Engineer: The target is a bacterial cupin domain-containing protein: MHYVRIFNDEAGESHFEDVHLAEVVSPPEQGVAELTLSDPVAVDRAIFVSLPGDAQAPDWHTAPRRQFVVVLDGGVRIEVSDGEVRDLPPGSVVLVEDTIGRGHVTEYVAGPRRVMLIPLEADQ

The starting binder is a nanobody, numbered sequentially along its chain: QVQLQESGGGLVQAGGSLRLSCAASERLFDLLAMGWFRQGPGKEREFAAAINLLFNITYYADSVKGRFTISRDNDKNTVYLQMNSLKPDDTAVYYCAASKNYNGRSPRDPEDYDYWGQGTQVTVSS

Co-folded model of the target and the binder:
């Protein structure tokens, strides 16, 4: 299990990282098949967002807080300030943490888009 | 009901700077958008700047782009408008606005905002 992370380095430049989740195996018991689970992640809320196909792509911006973006349908292309670009089709999970610096810029791929935003709890 | 309190207005010489503040009675994370509108003498209210708080996307009127910067402080539930290189034409009452519901597609439209501050005067002398 993995997701894409967008984060700032010490100089405030944004980068992509592939995060591989630590996995816990739940044994098959009580009519439940064997599962592979992540450690739980504490979140504030889930927000479902629909963007119409003619929505204007935003300019460079930072993340408002640490949050997951789950691409439900449509797709996005994101560029980070180090110049790397990634296409993020439906099913992609992105943790945006680039809260300073130039941030990232999003280019949407044709059609309407649905995402779920999942802000993390404030740092513990 | 969201209550908004503007501050930071005043008198400044042309070329100077001011920073306006708008403190919200709710967390910024519970709002969809906040914006700044202004009304000069004998003019209609016009859009200056806005921020979509969900994605942190900012919008500016062409007349202020490059000179004004909108920003947020989540811990203080406050949005700021940093106004640099001020001109006499920037003289206006500046109103903070907020929305909890995104009914339109343009943060530039005052009709998309349900909550308004009482305004703060900015006067730019030549």
């Amino acid at each position: 299990m993995h997701y894409v992370r967008i984060f700032n380095d010490e100089a405030g430049e944004s980068h992509f990282e592939d995060v591989h989740l630590a996995e816990v195996v739940s044994p098959p018991e009580q009519g439940v098949a064997e599962l592979t689970l992540s450690d739980p992640v504490a979140v504030d809320r889930a927000i479902f967002v629909s963007l119409p196909g003619d929505a204007q792509a935003p300019d460079w911006h930072t993340a408002p807080r640490r949050q997951f973006v789950v691409v439900l349908d449509g797709g996005v292309r994101i560029e980070v300030s180090d110049g790397e670009v990634r296409d993020l089709p439906p099913g992609s999970v992105v943790l945006v943490e680039d809260t300073i610096g130039r941030g990232h810029v999003t280019e949407y791929v044709a059609g309407p888009r649905r995402v779920m935003l999942i802000p993390l709890e404030a740092d513990q | 009901q969201v209550q908004l309190q503007e501050s930071g207005g005043g008198l400044v010489q042309a070329g100077g700077s001011l920073r306006l503040s708008c403190a919200a009675s709710e967390r910024l994370f519970d709002l969809l958008a906040m914006g700044w509108f202004r009304q000069g003498p004998g003019k209609e209210r016009e859009f200056a700047a806005a921020i979509n708080l969900l994605f942190n996307i900012t919008y500016y009127a062409d007349s202020v782009k490059g000179r004004f910067t909108i920003s947020r402080d989540n811990d203080k539930n406050t949005v700021y408008l940093q106004m640099n290189s001020l001109k006499p034409d920037d003289t206006a009452v500046y109103y903070c606005a907020a929305s909890k519901n995104y009914n339109g597609r343009s943060p530039r439209d005052p009709e998309d905002y349900d909550y308004w501050g009482q305004g703060t005067q900015v006067t730019v002398s030549s």

What does the site look like?

Analyst: The target's strands present hydrophobic Ile47, Val49, Leu51, Val115 and Leu117. Its loops supply the stretch from Ala55 to Pro64, Tyr108, and charged Asp44, Arg45, Asp54 and Arg65. All structures and outcomes here are computed rather than measured, so real binding may differ.

Engineer: The first trial is L53F/N56P, in CDR2. Leu53 grazes the target's Pro64, while Asn56 hydrogen-bonds to Thr62 and packs against Ala63 and Pro64. Does this loosen the predicted hold?

Analyst: Yes, greatly, and no reliable pose emerges. Proline cannot reproduce asparagine's hydrogen bonds, though either mutation could be responsible.

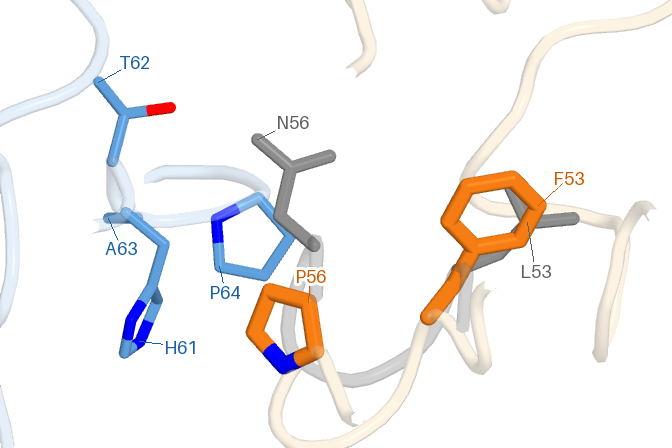
L53F/N56P near the target's Thr62 and Pro64, with old side chains gray, new ones orange and target residues blue. Here and below, any dashes link polar atoms that lie close in one sampled model; the discussion ignores those that don't recur across predictions.

Engineer: Judge F55Y, where CDR2's Phe55 rests on the target's Val49 and Leu117. Does predicted binding drop?

Analyst: Yes, it drops. Tyrosine keeps both contacts, so its hydroxyl is probably unwelcome on this hydrophobic patch.

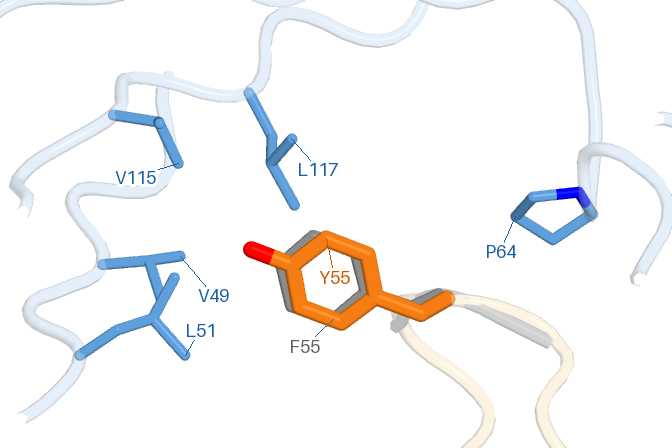
F55Y beside the target's Val49 and Leu117.

Engineer: CDR2's Ile57 touches the target's Pro58 and His61. Is I57W predicted to outperform the best design so far?

Analyst: Yes, and it carries forward. Tryptophan keeps those partners and adds Gln56, Ala57 and Tyr108, its broad rings apparently covering surface that isoleucine cannot reach. The binder's Phe55 also gains the target's Leu51, and its Tyr59 gains Pro58.

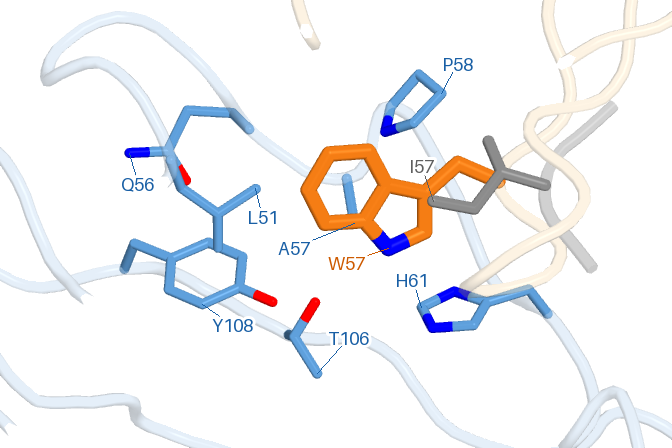
I57W among the target's Gln56, Ala57, Pro58, His61 and Tyr108.

Engineer: Leu53 skims the target's Pro64, and Phe55 now covers Val49, Leu51, Val115 and Leu117. Is L53F/F55Y expected to increase affinity?

Analyst: No, a large decrease is expected. Phe53 makes a backbone hydrogen bond to the target's Arg65, but Tyr55 loses Val115, and the binder's framework Asn74 loses its bond to Pro64's backbone. F55Y already hurt alone, and the bulkier Phe53 may compound that.

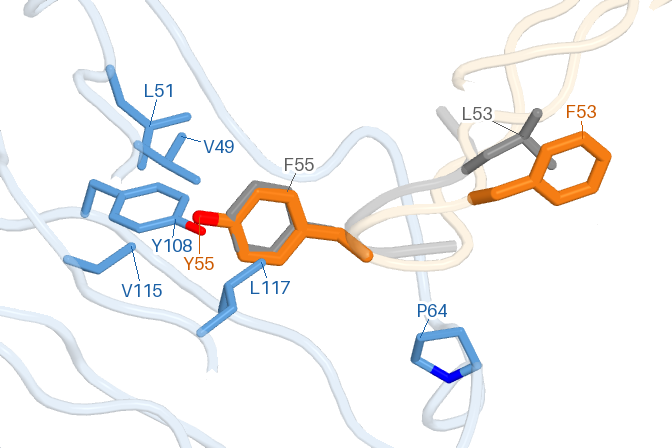
L53F/F55Y with the target's Val49, Leu51, Pro64, Val115 and Leu117.

Engineer: Next is T58I/Y102W. CDR2's Thr58 brushes the target's Pro58, and CDR3's Tyr102 has no lasting contact. Does the modelled hold weaken?

Analyst: No, it becomes firmer, and both mutations stay. Ile58 remains peripheral, while Trp102 reaches the target's Leu51. That extra hydrophobic packing is a plausible cause, but neither mutation is isolated.

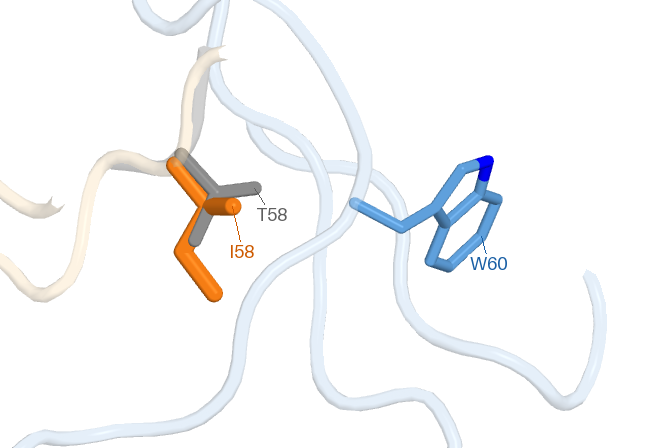
T58I near the target's Trp60.

Engineer: Consider W57P. Trp57 spans the target's Ala55 through Pro58, plus His61 and Tyr108. Does predicted binding fall?

Analyst: Yes, steeply. Proline keeps only Pro58 and His61, and the binder's Phe55 and Tyr59 lose Leu51 and Pro58 respectively. A new backbone hydrogen bond from Phe55 to His61 apparently cannot replace so much packing.

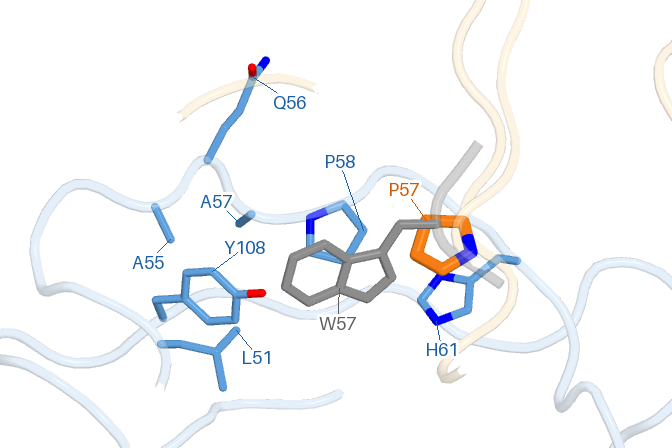
W57P with the target's Ala55 through Pro58, His61 and Tyr108.

Engineer: Leu53 sits at the edge of the target's Pro64, and Trp102 lies on Leu51. Is L53W/W102I predicted to beat the best design so far?

Analyst: No, it falls far short. Trp53 packs on the target's Ile47 and Arg65 and bonds to Arg65 through the backbone, but Ile102 has no steady partner. Lost Leu51 coverage, crowding at 53, or both could explain it.

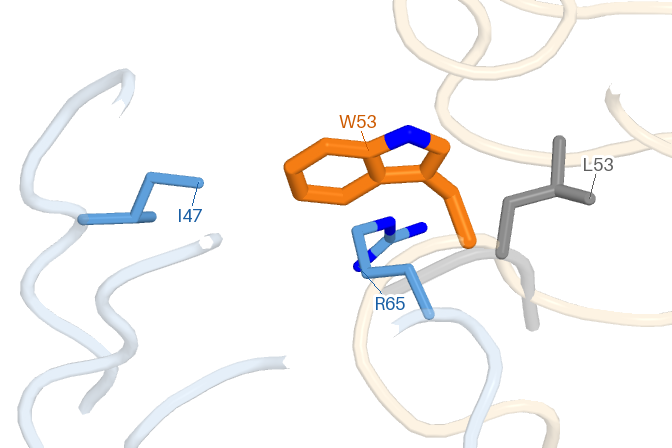
L53W beside the target's Ile47 and Arg65.

Engineer: Asn56 bonds to the target's Thr62, and Trp57 covers the Pro58 loop and Tyr108. Should we expect higher affinity from N56D/W57T?

Analyst: No, much lower, with no trustworthy pose. Aspartate lacks the amide that donates hydrogen bonds, and threonine offers little surface, so two neighbouring anchors may go at once.

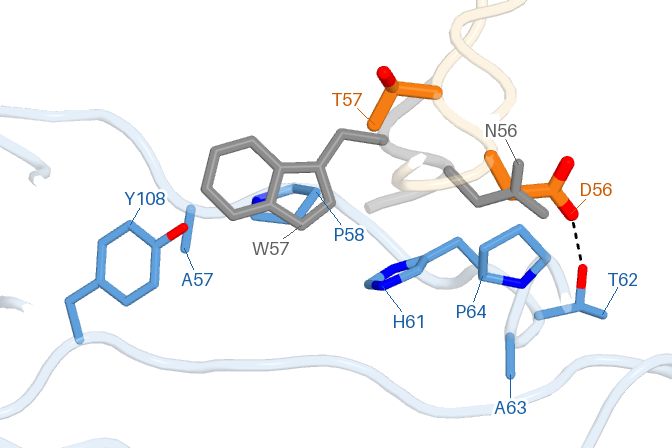
N56D/W57T near the target's Pro58, His61, Thr62 and Tyr108.

Engineer: W57Y puts another aromatic where Trp57 meets that same loop and Tyr108. Is the predicted hold reduced?

Analyst: Yes. Tyrosine retains the target's Pro58, His61 and Tyr108 and adds Thr106, but gives up Ala55 through Ala57. The binder's Ile58 gains a backbone bond to the target's Asp59, while its Asp30 loses a salt bridge to Arg45. One ring seems only a partial substitute for two.

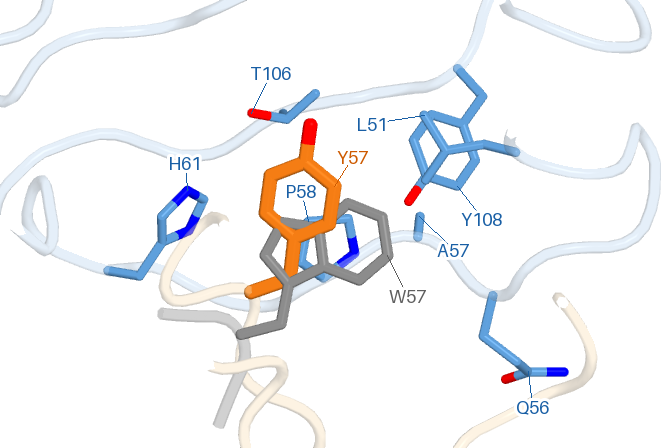
W57Y with the target's Pro58, His61, Thr106 and Tyr108.

Engineer: Judge F29Y/W57T. CDR1's Phe29 leans on the target's Arg65, and Trp57 lies across the Pro58 loop. Does modelled binding drop?

Analyst: Yes, sharply. Tyr29 adds a hydrogen bond to the target's Gln124, but Thr57 keeps only Pro58 and His61, and the binder's Phe55 and Trp102 both lose Leu51. This resembles W57P, suggesting position 57, though Tyr29 may contribute.

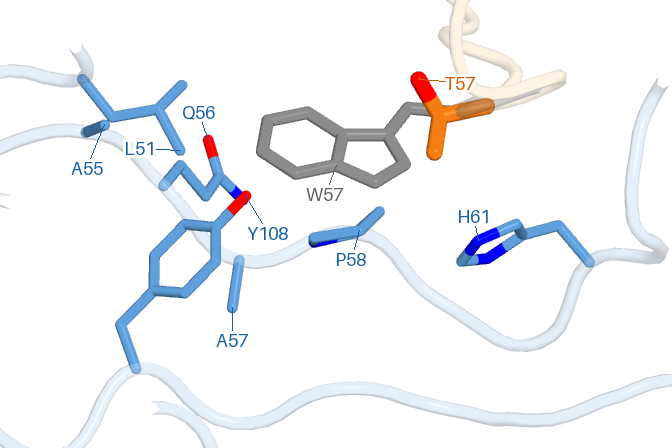
W57T with the target's Leu51, Pro58, His61 and Tyr108.

Engineer: In CDR2, Leu53 lightly touches the target's Pro64, and Tyr59 packs against Pro58. Does L53R/Y59D outperform the best design so far in the predictions?

Analyst: No, it underperforms by a wide margin. Arg53 gains a backbone bond to the target's Arg65 but brings two positive charges together. Asp59 still meets Pro58, without an aromatic face. Either could be costly.

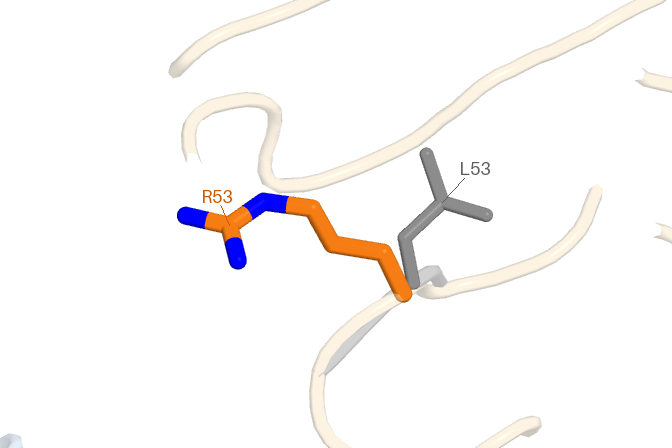
L53R, with no target residue close enough to draw.

Engineer: In CDR1, Phe29 contacts the target's Arg65, and Leu32 has no steady partner. Is F29L/L32K expected to raise affinity?

Analyst: Yes, an increase is expected, and both mutations are kept. Leu29 nestles among the target's Asp44, Arg45, Arg65 and Pro119, perhaps fitting better than a flat ring. Lys32 makes no stable contact, though an indirect contribution remains possible.

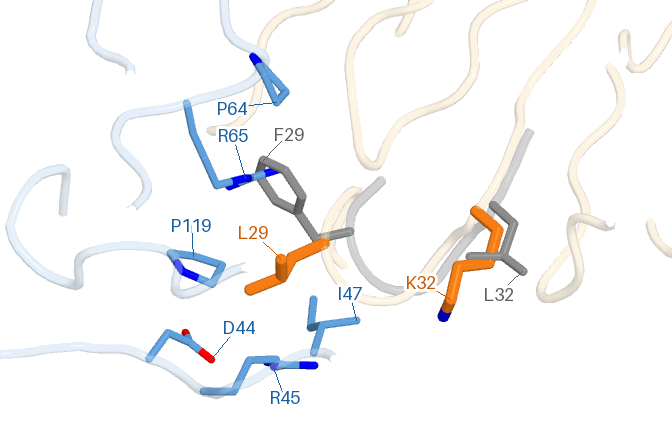
F29L/L32K with the target's Asp44, Arg45, Arg65 and Pro119.

Engineer: CDR1's Leu28 grazes the target's Arg65, as Ile58 does Pro58. Does L28V/I58M loosen the predicted hold?

Analyst: Yes, it does. Val28 loses its light contact, Met58 stays marginal, and the binder's Leu29 slips off the target's Arg45. These small shifts leave the cause unclear.

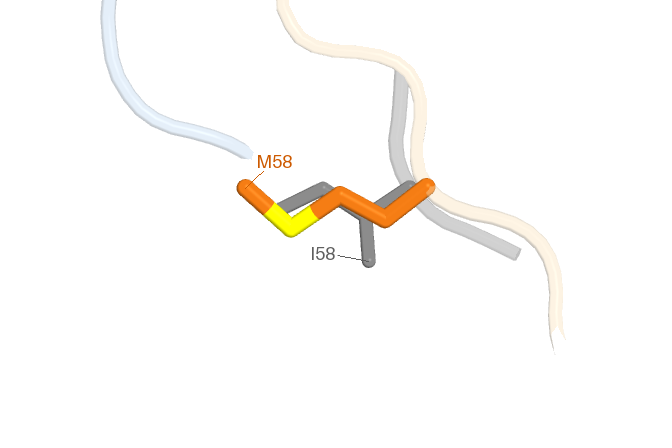
I58M, with no target residue near enough to show.

Engineer: W57I restores the starting residue where Trp57 covers the target's Ala55 through Pro58, His61 and Tyr108. Does predicted binding decline?

Analyst: Yes, heavily. Isoleucine reaches only Pro58 and His61, and the binder's Phe55, Asn56 and Tyr59 each lose a partner. Tryptophan probably helps seat the whole of CDR2.

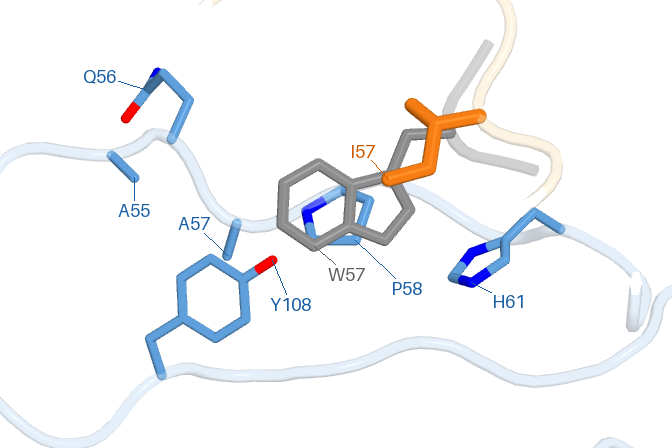
W57I with the target's Ala55 through Pro58, His61 and Tyr108.

Engineer: Leu29 sits among the target's Asp44, Arg45, Arg65 and Pro119, and CDR3's Gly104 skims Pro52 and Ala55. Is L29R/G104Y predicted to surpass the best design so far?

Analyst: No, it underperforms. Tyr104 packs on Pro52. Arg29 forms a salt bridge with Asp44, but lies near positive Arg45 and leaves Arg65 and Pro119. The binder's Arg27 loses its own bridge to Asp44, so the charge pair may merely change hands. Neither mutation can be singled out.

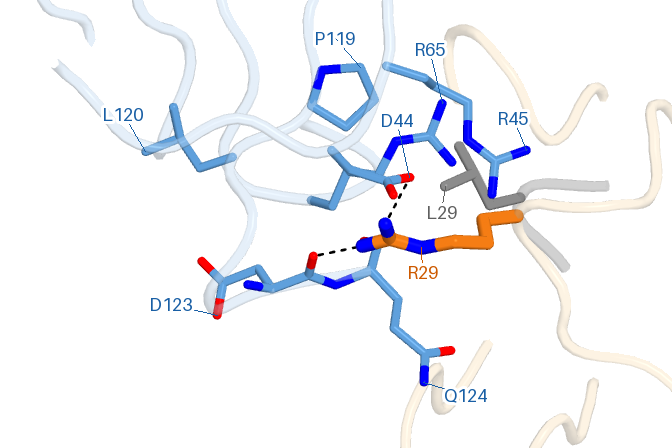
L29R with the target's Asp44, Arg45, Asp123 and Gln124.

Engineer: What about L29Y alone, replacing leucine in that niche between the target's Asp44 and Pro119? Is an affinity gain expected?

Analyst: No, a decrease. Tyrosine touches only the target's Pro64 and Arg65, and the binder's Leu54 loses Leu117. The ring seems to fit the niche poorly.

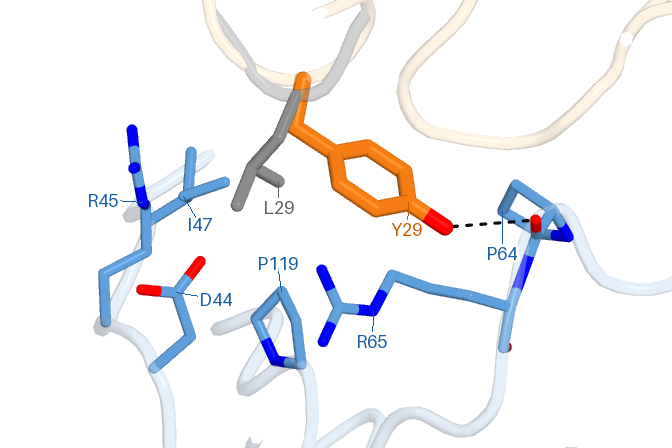
L29Y with the target's Asp44, Arg45, Pro64, Arg65 and Pro119.

Engineer: Next is L29M/L54F. Leu29 fills that niche, while CDR2's Leu54 packs on the target's Leu117 and makes a backbone hydrogen bond to Gln67. Does the modelled hold suffer?

Analyst: Yes, it weakens. Phe54 keeps both partners and adds Ile47, but Met29 loses Asp44 and Pro119, and the binder's Arg27 loses its salt bridge. Leucine's branched shape may matter, though the pair leaves that uncertain.

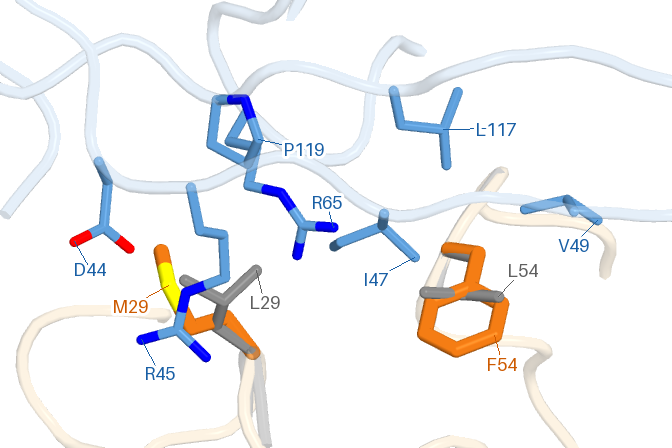
L29M/L54F with the target's Arg45, Ile47, Arg65 and Leu117.

Engineer: Judge L54F alone, where Leu54 meets the target's Gln67 and Leu117. Does predicted binding drop?

Analyst: Yes, it drops, although phenylalanine keeps both contacts and adds Ile47. The contacts don't explain this; the rigid ring may fit awkwardly.

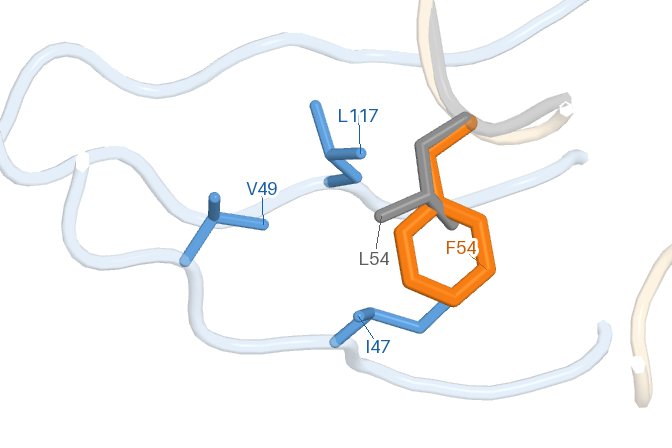
L54F beside the target's Ile47, Val49 and Leu117.

Engineer: Which design is best overall?

Analyst: The one carrying F29L/L32K/I57W/T58I/Y102W, predicted with a confident interface to bind far better than the start: QVQLQESGGGLVQAGGSLRLSCAASERLLDLKAMGWFRQGPGKEREFAAAINLLFNWIYYADSVKGRFTISRDNDKNTVYLQMNSLKPDDTAVYYCAASKNWNGRSPRDPEDYDYWGQGTQVTVSS

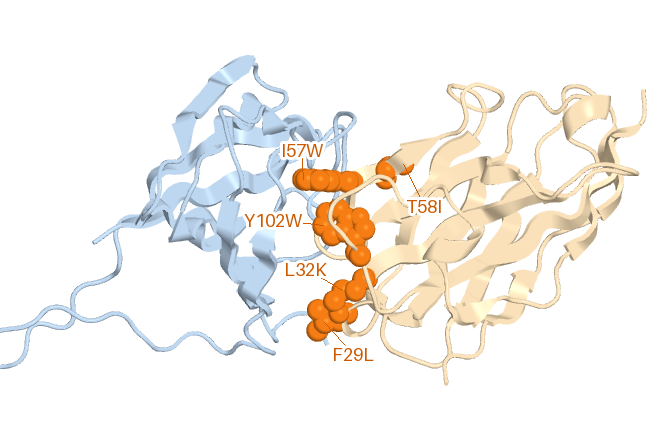
The final complex, with the target pale blue, the binder pale orange and mutated side chains as orange spheres.

Engineer: What does this target want from a binder?

Analyst: The predictions favor an interface centred on CDR2. Tryptophan at 57 covers the target's Pro58 loop and Tyr108, supported by Tyr59. Phenylalanine at 55 and leucine at 54 suit the hydrophobic strands, and asparagine at 56 hydrogen-bonds to Thr62. Outside CDR2, the favored design has leucine at 29 beside the target's Pro119 and tryptophan at 102 on Leu51. The binder's Arg27, Asp30 and Arg105 pair with the target's Asp44, Arg45 and Asp54 respectively.

The predictions disfavor smaller residues at 57, a hydroxyl at 55, phenylalanine at 54 and tyrosine at 29. Bulky or positive residues at 53 and replacements for Asn56 also look risky, though they appear only in paired mutations. Added contacts alone do not guarantee better predicted binding.